Nanobody substitutions against UPF0434 protein CMI03_12120

The target, UPF0434 protein CMI03_12120: MDKQLLSMLVCPLCKGKLKLDSDAAELLCTFDGLAFPIQDGVPVMLEGEARRMSEEEKLEKAEKAAKPAAQE

The starting nanobody: EVQLVESGGGLVQPGGSLRLSCAASGFTVYNHFLYWVRQAPGKGLEWVSEISSTTPNPKYPQSVRGRFTISRDNAKNTLYLQMNSLRPEDTAVYYCAKEPGFVYLDDIRIENLVRGQGTLVTVSS

A model of the two together, with the target as the first chain:
Amino acid sequence: MDKQLLSMLVCPLCKGKLKLDSDAAELLCTFDGLAFPIQDGVPVMLEGEARRMSEEEKLEKAEKAAKPAAQE
Amino acid sequence: EVQLVESGGGLVQPGGSLRLSCAASGFTVYNHFLYWVRQAPGKGLEWVSEISSTTPNPKYPQSVRGRFTISRDNAKNTLYLQMNSLRPEDTAVYYCAKEPGFVYLDDIRIENLVRGQGTLVTVSS
Repeated sequence: MDKQLLSMLVCPLCKGKLKLDSDAAELLCTFDGLAFPIQDGVPVMLEGEARRMSEEEKLEKAEKAAKPAAQE
Repeated sequence: EVQLVESGGGLVQPGGSLRLSCAASGFTVYNHFLYWVRQAPGKGLEWVSEISSTTPNPKYPQSVRGRFTISRDNAKNTLYLQMNSLRPEDTAVYYCAKEPGFVYLDDIRIENLVRGQGTLVTVSS
């Protein structure tokens, strides 16, 4: 799947954009606190397969990369 | 700590070949978007290849397509660029690079990639 096509994937709950966490092999919805696994290069965009993030992790992951680039 | 160390550059005649290597540490190459970018003397950065586990095939601009091949060795945590049919206009410092952490995919840009120190490739008669 092309990177541009991957960027069109959205959270199945809120339809928001997803952040990439390559170290964990996950696509993150920081609004709903869901981490969707990437298995052998294939994102698993199912709520039931998603790891649930704590509120602390949600805030950390929402803020971590947003500071340098996300002033909009 | 993330480190990317490029090697394999040197002087080569037009039409020749070189293989560049990039030893990665502090992250697993398999899970990342990885790049080769280059900077010719007096010019800006130019993208020359991209690979990831989420794309079916590596990507190349037309300037290098058919001549350059990106690959990785996950066991050695190493990225490669095979460069064939080299031309004088390929002379540049070549960098391997990875995406910045925790960004939206459409925010990955050449200017925000995490790069190594580079290896010089000179193509000259």

The binder's CDR1 meets target Lys3, Leu6, Leu20, Ser22 and Asp23, its CDR2 covers the target's N-terminus, and its CDR3 runs alongside target residues 17 to 22. Numbering is sequential along each chain, and residues are the binder's unless marked as the target's.

Every structure and outcome here is computed rather than measured. Each candidate modifies the running best, initially the starting nanobody, and its substitutions are kept only where stated.

Does p.Tyr30His + p.Phe33Met gain or lose affinity?

Prediction: It loses a great deal. Phe33 originally rests against target Lys3, Leu6 and Leu20, while Tyr30 grazes target Asp40. The variant cannot be placed reliably, so lost aromatic packing is only a possible cause.

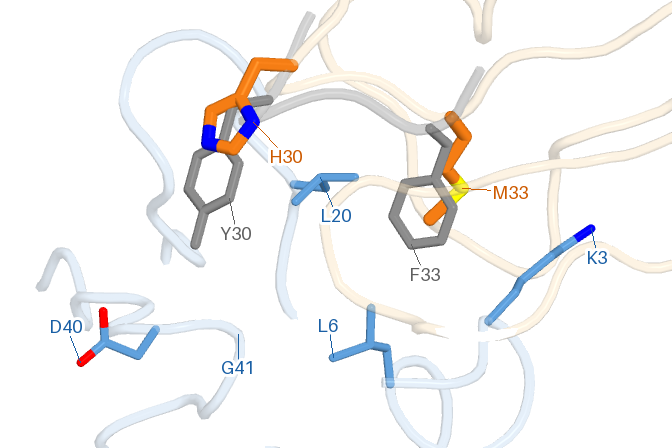
Close-up of p.Tyr30His + p.Phe33Met, old side chains gray and new orange, with target residues including Leu6, Leu20 and Asp40 in blue. Only one of the repeated predictions is pictured each time, with dashes for its possible hydrogen bonds; some don't hold up in repeat predictions, and the text doesn't count them.

Which binds more tightly, p.Leu105Asn or the running best?

Prediction: Neither; they look equivalent. Leucine lies against target Leu6, Ser7 and Leu20, whereas asparagine hydrogen-bonds to the backbone of target Leu6, Leu9 and Leu18. These bonds may offset reduced hydrophobic packing and some lost CDR1 contacts.

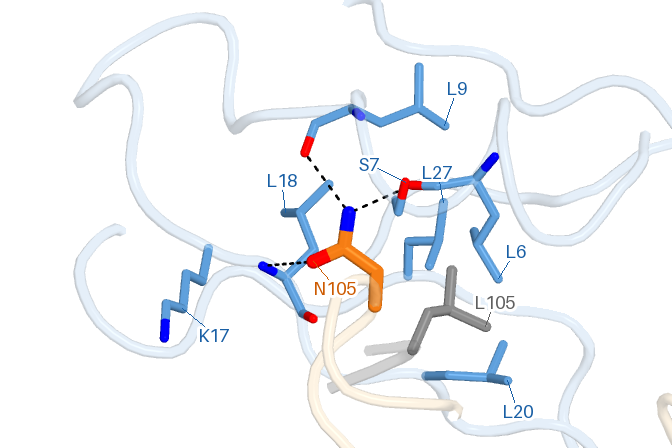
p.Leu105Asn among target Leu6, Leu9, Leu18 and Leu20.

Will p.His32Arg bind worse, better or about equally?

Prediction: Far worse. His32 fits against target Ser22 and Asp23, hydrogen-bonding to the latter. Arginine yields no dependable binding geometry, suggesting that a complementary charge is not enough.

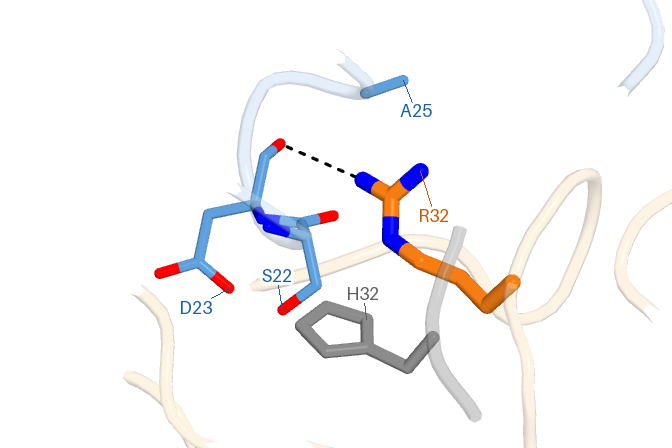
p.His32Arg beside target Ser22 and Asp23.

Is p.Phe102Leu + p.Leu105Ile beneficial, detrimental or neutral?

Prediction: Beneficial, and both substitutions carry forward. Leu102 keeps phenylalanine's contacts with target Asp21, Lys61 and Lys64, though not its backbone bond to target Leu20. Ile105 adds target Lys3 to leucine's contacts, while Asp106 loses its salt bridge to target Lys17. The new aliphatic shapes may fit better, but neither earns the credit alone.

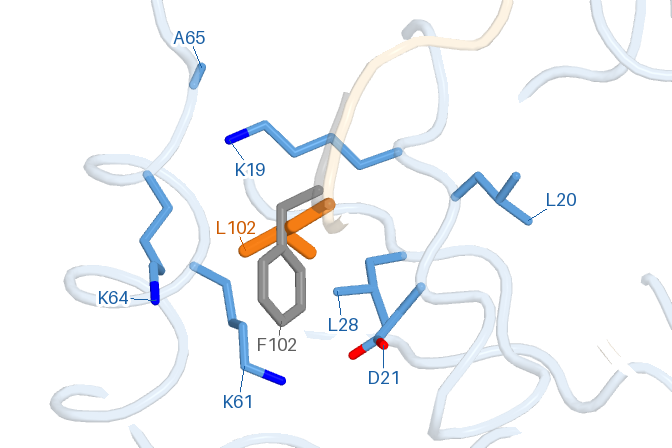
p.Phe102Leu near target Asp21, Lys61 and Lys64.

How would p.Glu99Asp change engagement with the target?

Prediction: It strengthens engagement and is kept. The shorter acid gives up touching target Leu20 but still hydrogen-bonds to target Ser22. Gly101 gains backbone bonds to that serine as Asn31 loses one, suggesting that CDR3 settles closer.

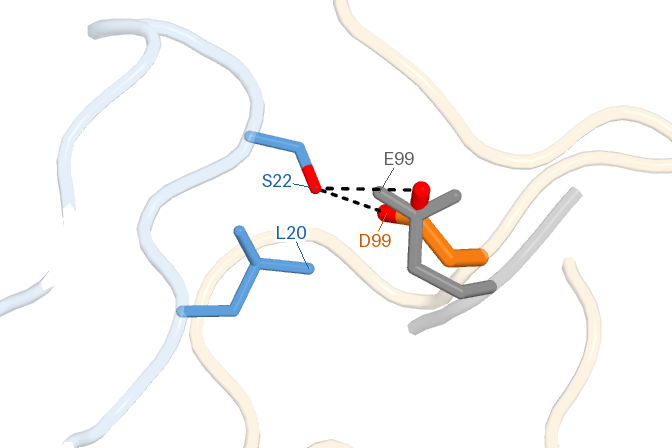
p.Glu99Asp beside target Leu20 and Ser22.

What word describes the binding consequence of p.Val103Gln + p.Asp106Tyr?

Prediction: Decline. Position 103 keeps its backbone bond to target Leu20. In the running best, Asp106 bonds to target Ser7 and again pairs with target Lys17; tyrosine merely leans on that lysine. Losing the charge pair may contribute.

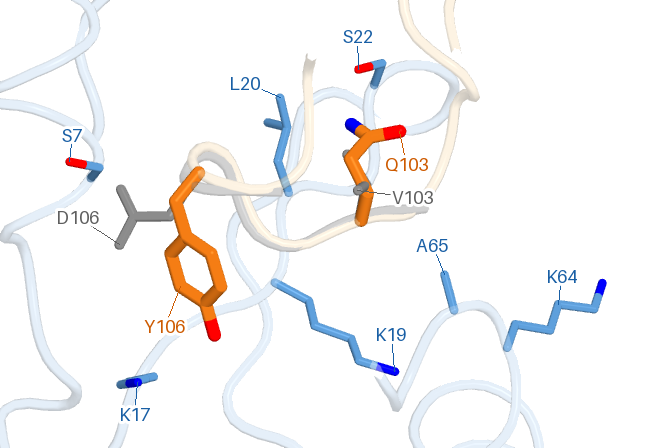
p.Val103Gln + p.Asp106Tyr with target Ser7, Lys17 and Leu20.

Does p.Tyr30Asn + p.His32Lys gain or lose affinity?

Prediction: It loses heavily. Asn30 drops tyrosine's contact with target Asp40. Lys32 bonds to the backbone of target Ser22 and forms a salt bridge with target Asp23, which apparently cannot make up for removing the two rings.

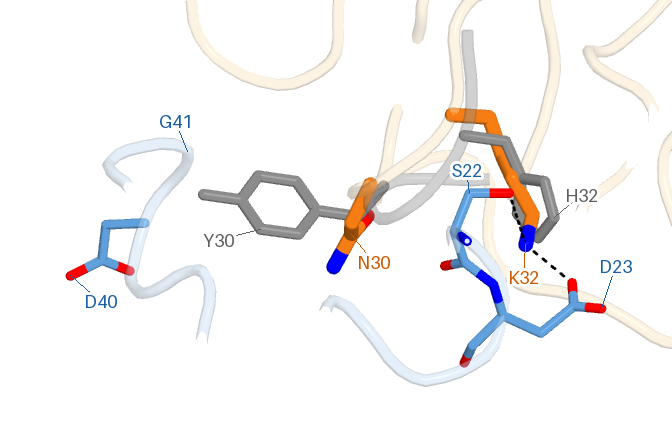
p.Tyr30Asn + p.His32Lys with target Ser22, Asp23 and Asp40.

Which binds more tightly, p.Asp99Glu + p.Asp107Gln or the running best?

Prediction: The running best, by far. Glu99 still reaches target Ser22, but Gly101 loses its bonds there, consistent with the earlier preference for aspartate. Neither residue at 107 holds a lasting contact, so its contribution is unclear.

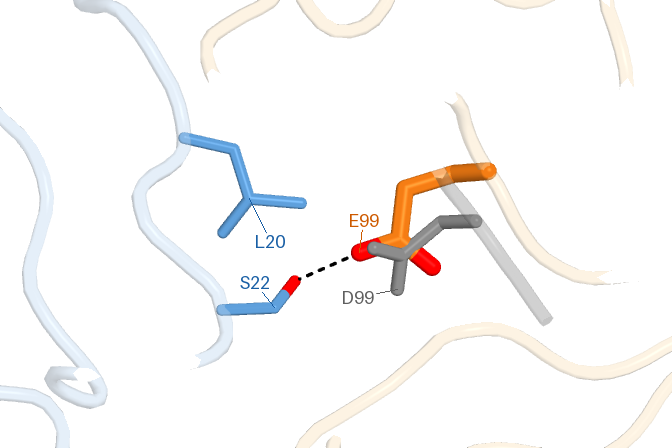
p.Asp99Glu beside target Leu20 and Ser22.

Will p.Thr54Asp + p.Thr55Val bind worse, better or about equally?

Prediction: Worse. Both threonines pair backbone to backbone with target Met1. Asp54 still bonds to that residue but leaves target Leu6, and Val55 disengages. A looser hold on the target's N-terminus is plausible.

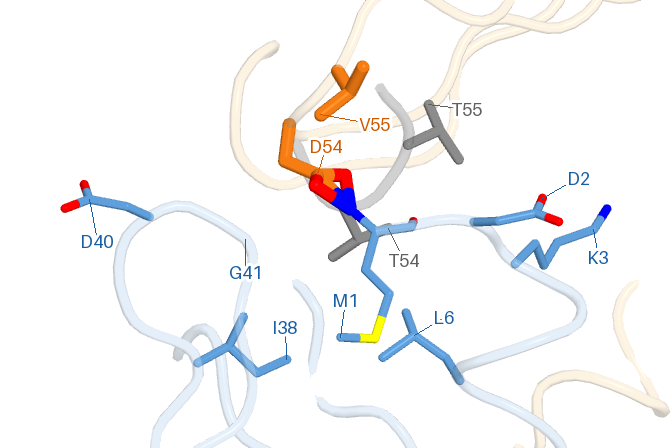
p.Thr54Asp + p.Thr55Val with target Met1, Asp2 and Leu6.

Is p.Phe33Ile + p.Asp99Thr beneficial, detrimental or neutral?

Prediction: Strongly detrimental. Of phenylalanine's partners, Ile33 retains only target Leu20, and Thr99 just brushes target Ser22 where aspartate bonds. Tyr35 and Glu50 also release target Lys3, so the damage appears to span both patches.

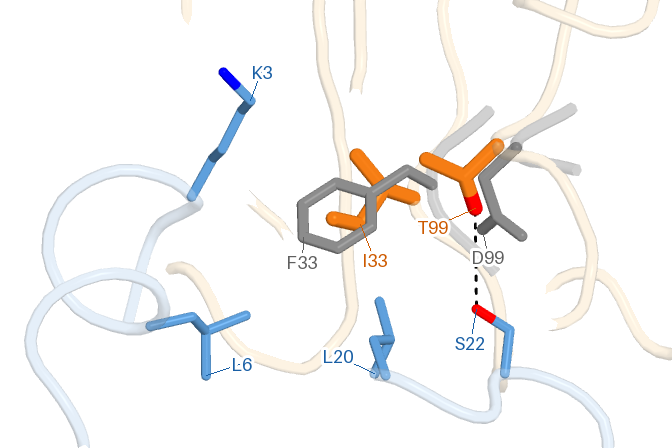
p.Phe33Ile + p.Asp99Thr with target Lys3, Leu6, Leu20 and Ser22.

How would p.His32Tyr + p.Asp107Glu change engagement?

Prediction: It strengthens engagement, and both substitutions are kept. Tyr32 preserves histidine's packing and its hydrogen bond to target Asp23. The longer Glu107 forms a salt bridge to target Lys17 that aspartate lacks. Either change may outweigh the losses nearby, which include Thr55's backbone bond to target Met1.

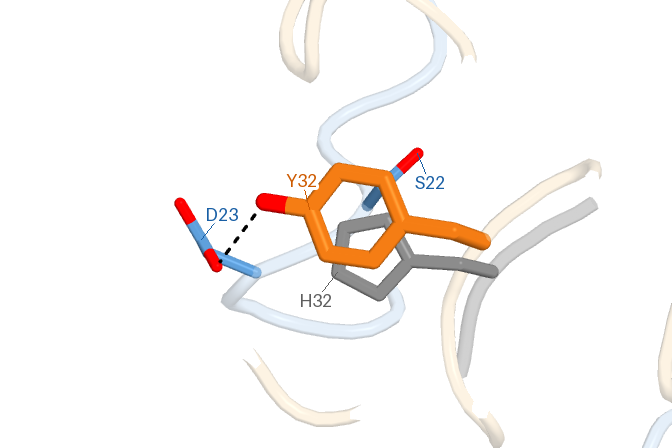
p.His32Tyr beside target Ser22 and Asp23.

What word describes the binding consequence of p.Thr54Phe + p.Asp106Glu?

Prediction: Decline, and a large one. Glu106 preserves the salt bridge to target Lys17. Phe54 reaches target Ile38 but loses threonine's backbone bond to target Met1, perhaps because the ring displaces CDR2.

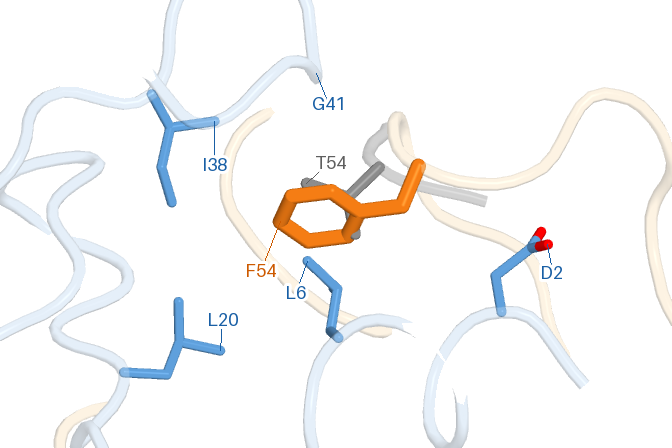
p.Thr54Phe near target Leu6, Ile38 and Gly41.

Does p.Thr54Ile + p.Ile105Leu gain or lose affinity?

Prediction: It loses affinity. Ile54 abandons threonine's partners for target Ile38 and Pro43, while Leu105 trades target Lys3 and Ser7 for target Leu27. Phe33, Tyr35 and Glu50 all let go of target Lys3, which may explain the loss.

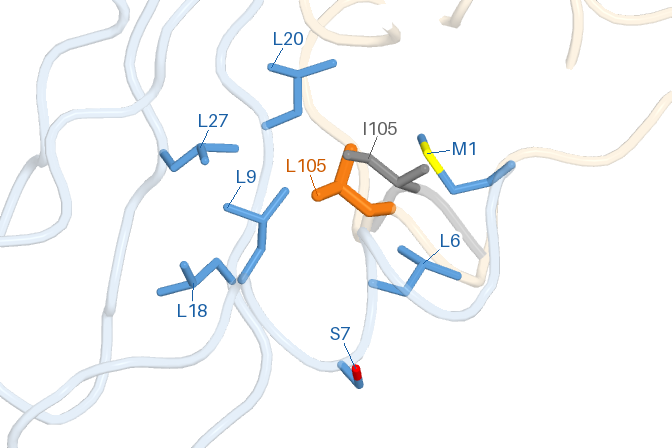
p.Ile105Leu among target Leu6, Ser7, Leu20 and Leu27.

Which binds more tightly, p.Thr54Phe + p.Leu102Phe or the running best?

Prediction: The running best, by a wide margin. Phe54 keeps the bond to target Met1 this time and adds target Ile38; Phe102 adds target Leu28 and Ala65. Although Pro56 leaves target Met1, the contacts do not explain so large a drop.

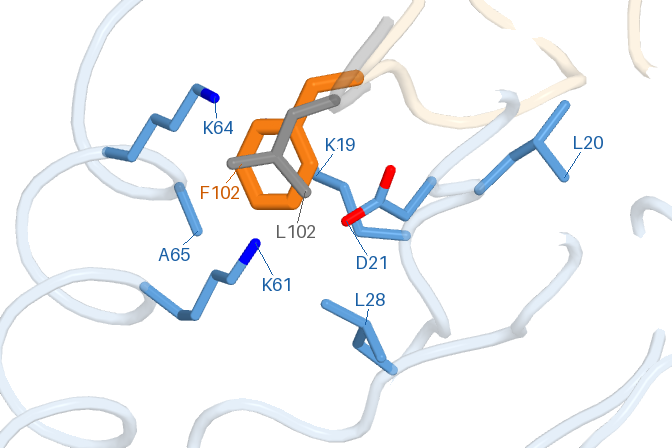
p.Leu102Phe near target Lys19, Leu28 and Ala65.

Will p.Thr54Met + p.Leu102Asp bind worse, better or about equally?

Prediction: Worse. Met54 exchanges target Met1 and Leu6 for target Leu20 and Ile38. Asp102 gains a salt bridge to target Lys19 but leaves target Asp21 and Lys61. The new charge pair seems insufficient compensation.

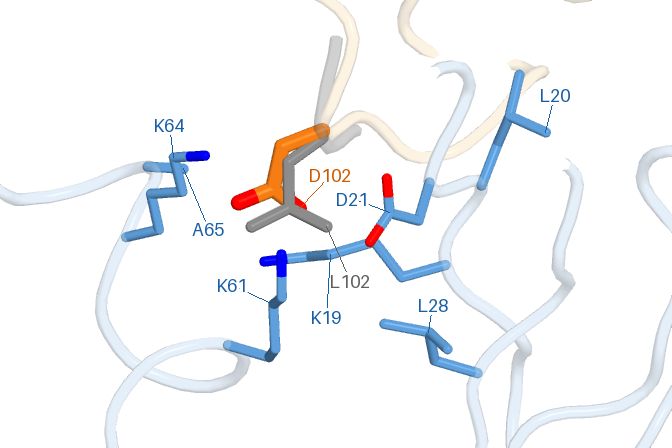
p.Leu102Asp near target Lys19, Asp21 and Lys64.

Is p.Thr55Ser beneficial, detrimental or neutral?

Prediction: Neutral, so Thr55 stays. Threonine now rests on target Lys3, whereas serine only skims target Met1 and Asp2. The methyl group appears to matter little.

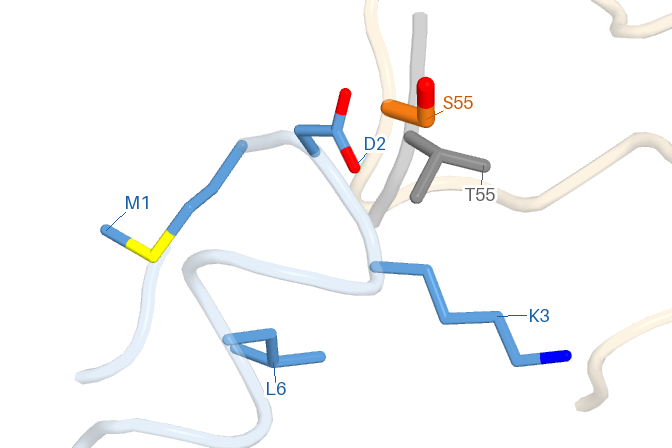
p.Thr55Ser beside target Met1, Asp2 and Lys3.

How would p.Thr54Leu + p.Leu102Gly change engagement?

Prediction: It greatly weakens engagement. Leu54 adds hydrophobic contacts but loses the bond to target Met1. Gly102 gains a backbone bond to target Leu20 while surrendering all of leucine's packing. Gly101 and Glu107 also lose their partners, possibly reflecting a more flexible CDR3.

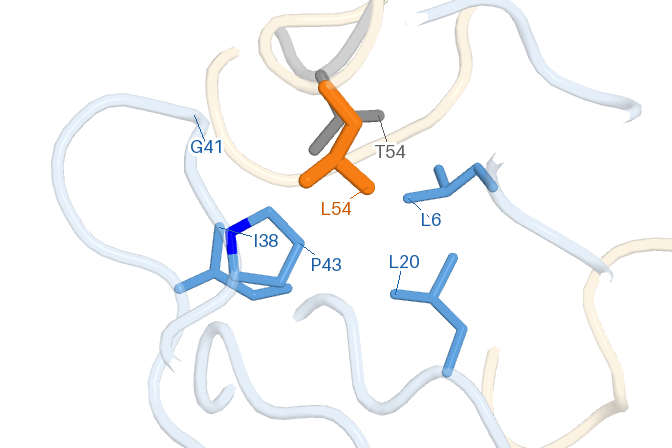
p.Thr54Leu near target Leu6, Ile38 and Pro43.

What word describes the binding consequence of p.Glu50Trp + p.Glu107Trp?

Prediction: Decline, and a steep one. Glu50 and Glu107 form salt bridges with target Lys3 and Lys17, respectively. Bulky, neutral tryptophans cannot do so, a likely cost, though the variant's placement is too uncertain to assign contacts.

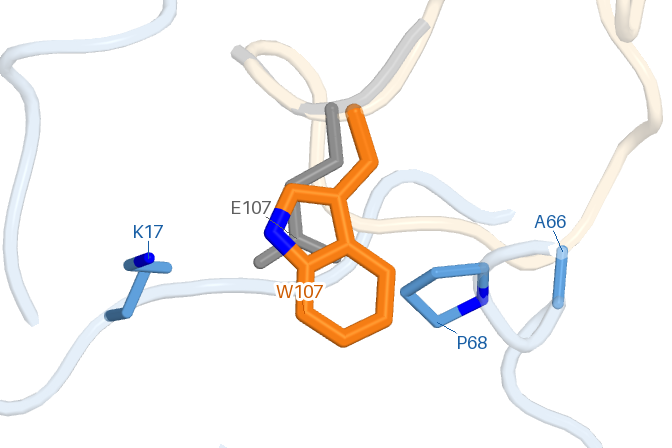
p.Glu107Trp near target Lys17, Ala66 and Pro68.

Does p.Asn31Tyr + p.Phe33Glu gain or lose affinity?

Prediction: It loses a great deal. Asn31 makes only glancing contact, but Phe33 covers target Leu6 and Leu20, where a charge would probably be unwelcome. No trustworthy complex emerges to support that reading.

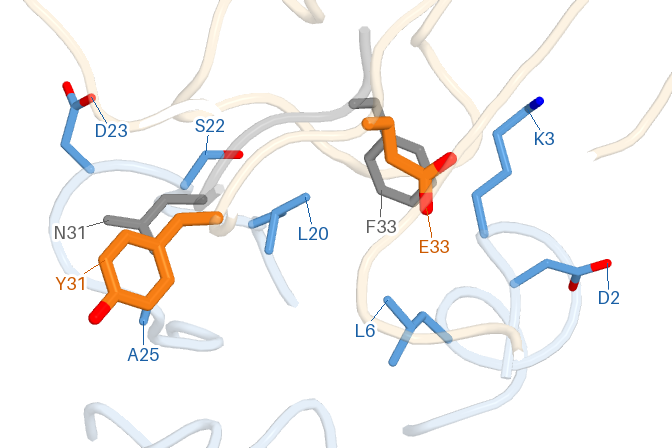
p.Asn31Tyr + p.Phe33Glu with target Leu6, Leu20 and Ser22.

The overall best carries p.His32Tyr + p.Glu99Asp + p.Phe102Leu + p.Leu105Ile + p.Asp107Glu. It is predicted to be far better than the start, with a confidently modelled interface.

Its sequence: EVQLVESGGGLVQPGGSLRLSCAASGFTVYNYFLYWVRQAPGKGLEWVSEISSTTPNPKYPQSVRGRFTISRDNAKNTLYLQMNSLRPEDTAVYYCAKDPGLVYIDEIRIENLVRGQGTLVTVSS

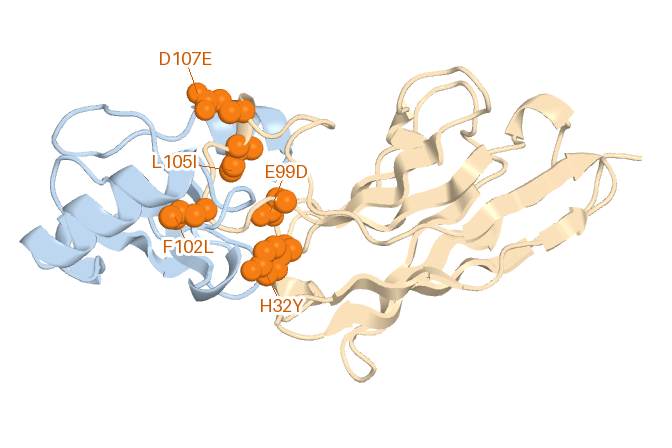
The whole final complex, target pale blue and binder pale orange, with substituted side chains as orange spheres.

What does this target want from a binder? The predictions favor Phe33 over target Leu6 and Leu20, and a hydrogen-bonding ring at 32 beside target Asp23. In CDR3, they favor the short Asp99 at target Ser22 and the aliphatic pair Leu102 and Ile105, although asparagine can match leucine at 105. Backbone bonds from Gly101 and Val103, with Tyr104 lying along target residues 17 to 19, complete that loop's grip.

Around this core, the favored design matches charges: Glu50 with target Lys3, Lys59 with target Asp2, and Asp106 and Glu107 with target Lys17. It keeps the small Thr54 at target Met1, while position 55 tolerates serine.

The predictions disfavor long basic side chains at 32, replacing Phe33, lengthening Asp99, bulk or charge at 54, and removing the acids that face target lysines. Most of these warnings come from paired substitutions, so individual blame remains uncertain. Extra contacts alone do not ensure better predicted binding.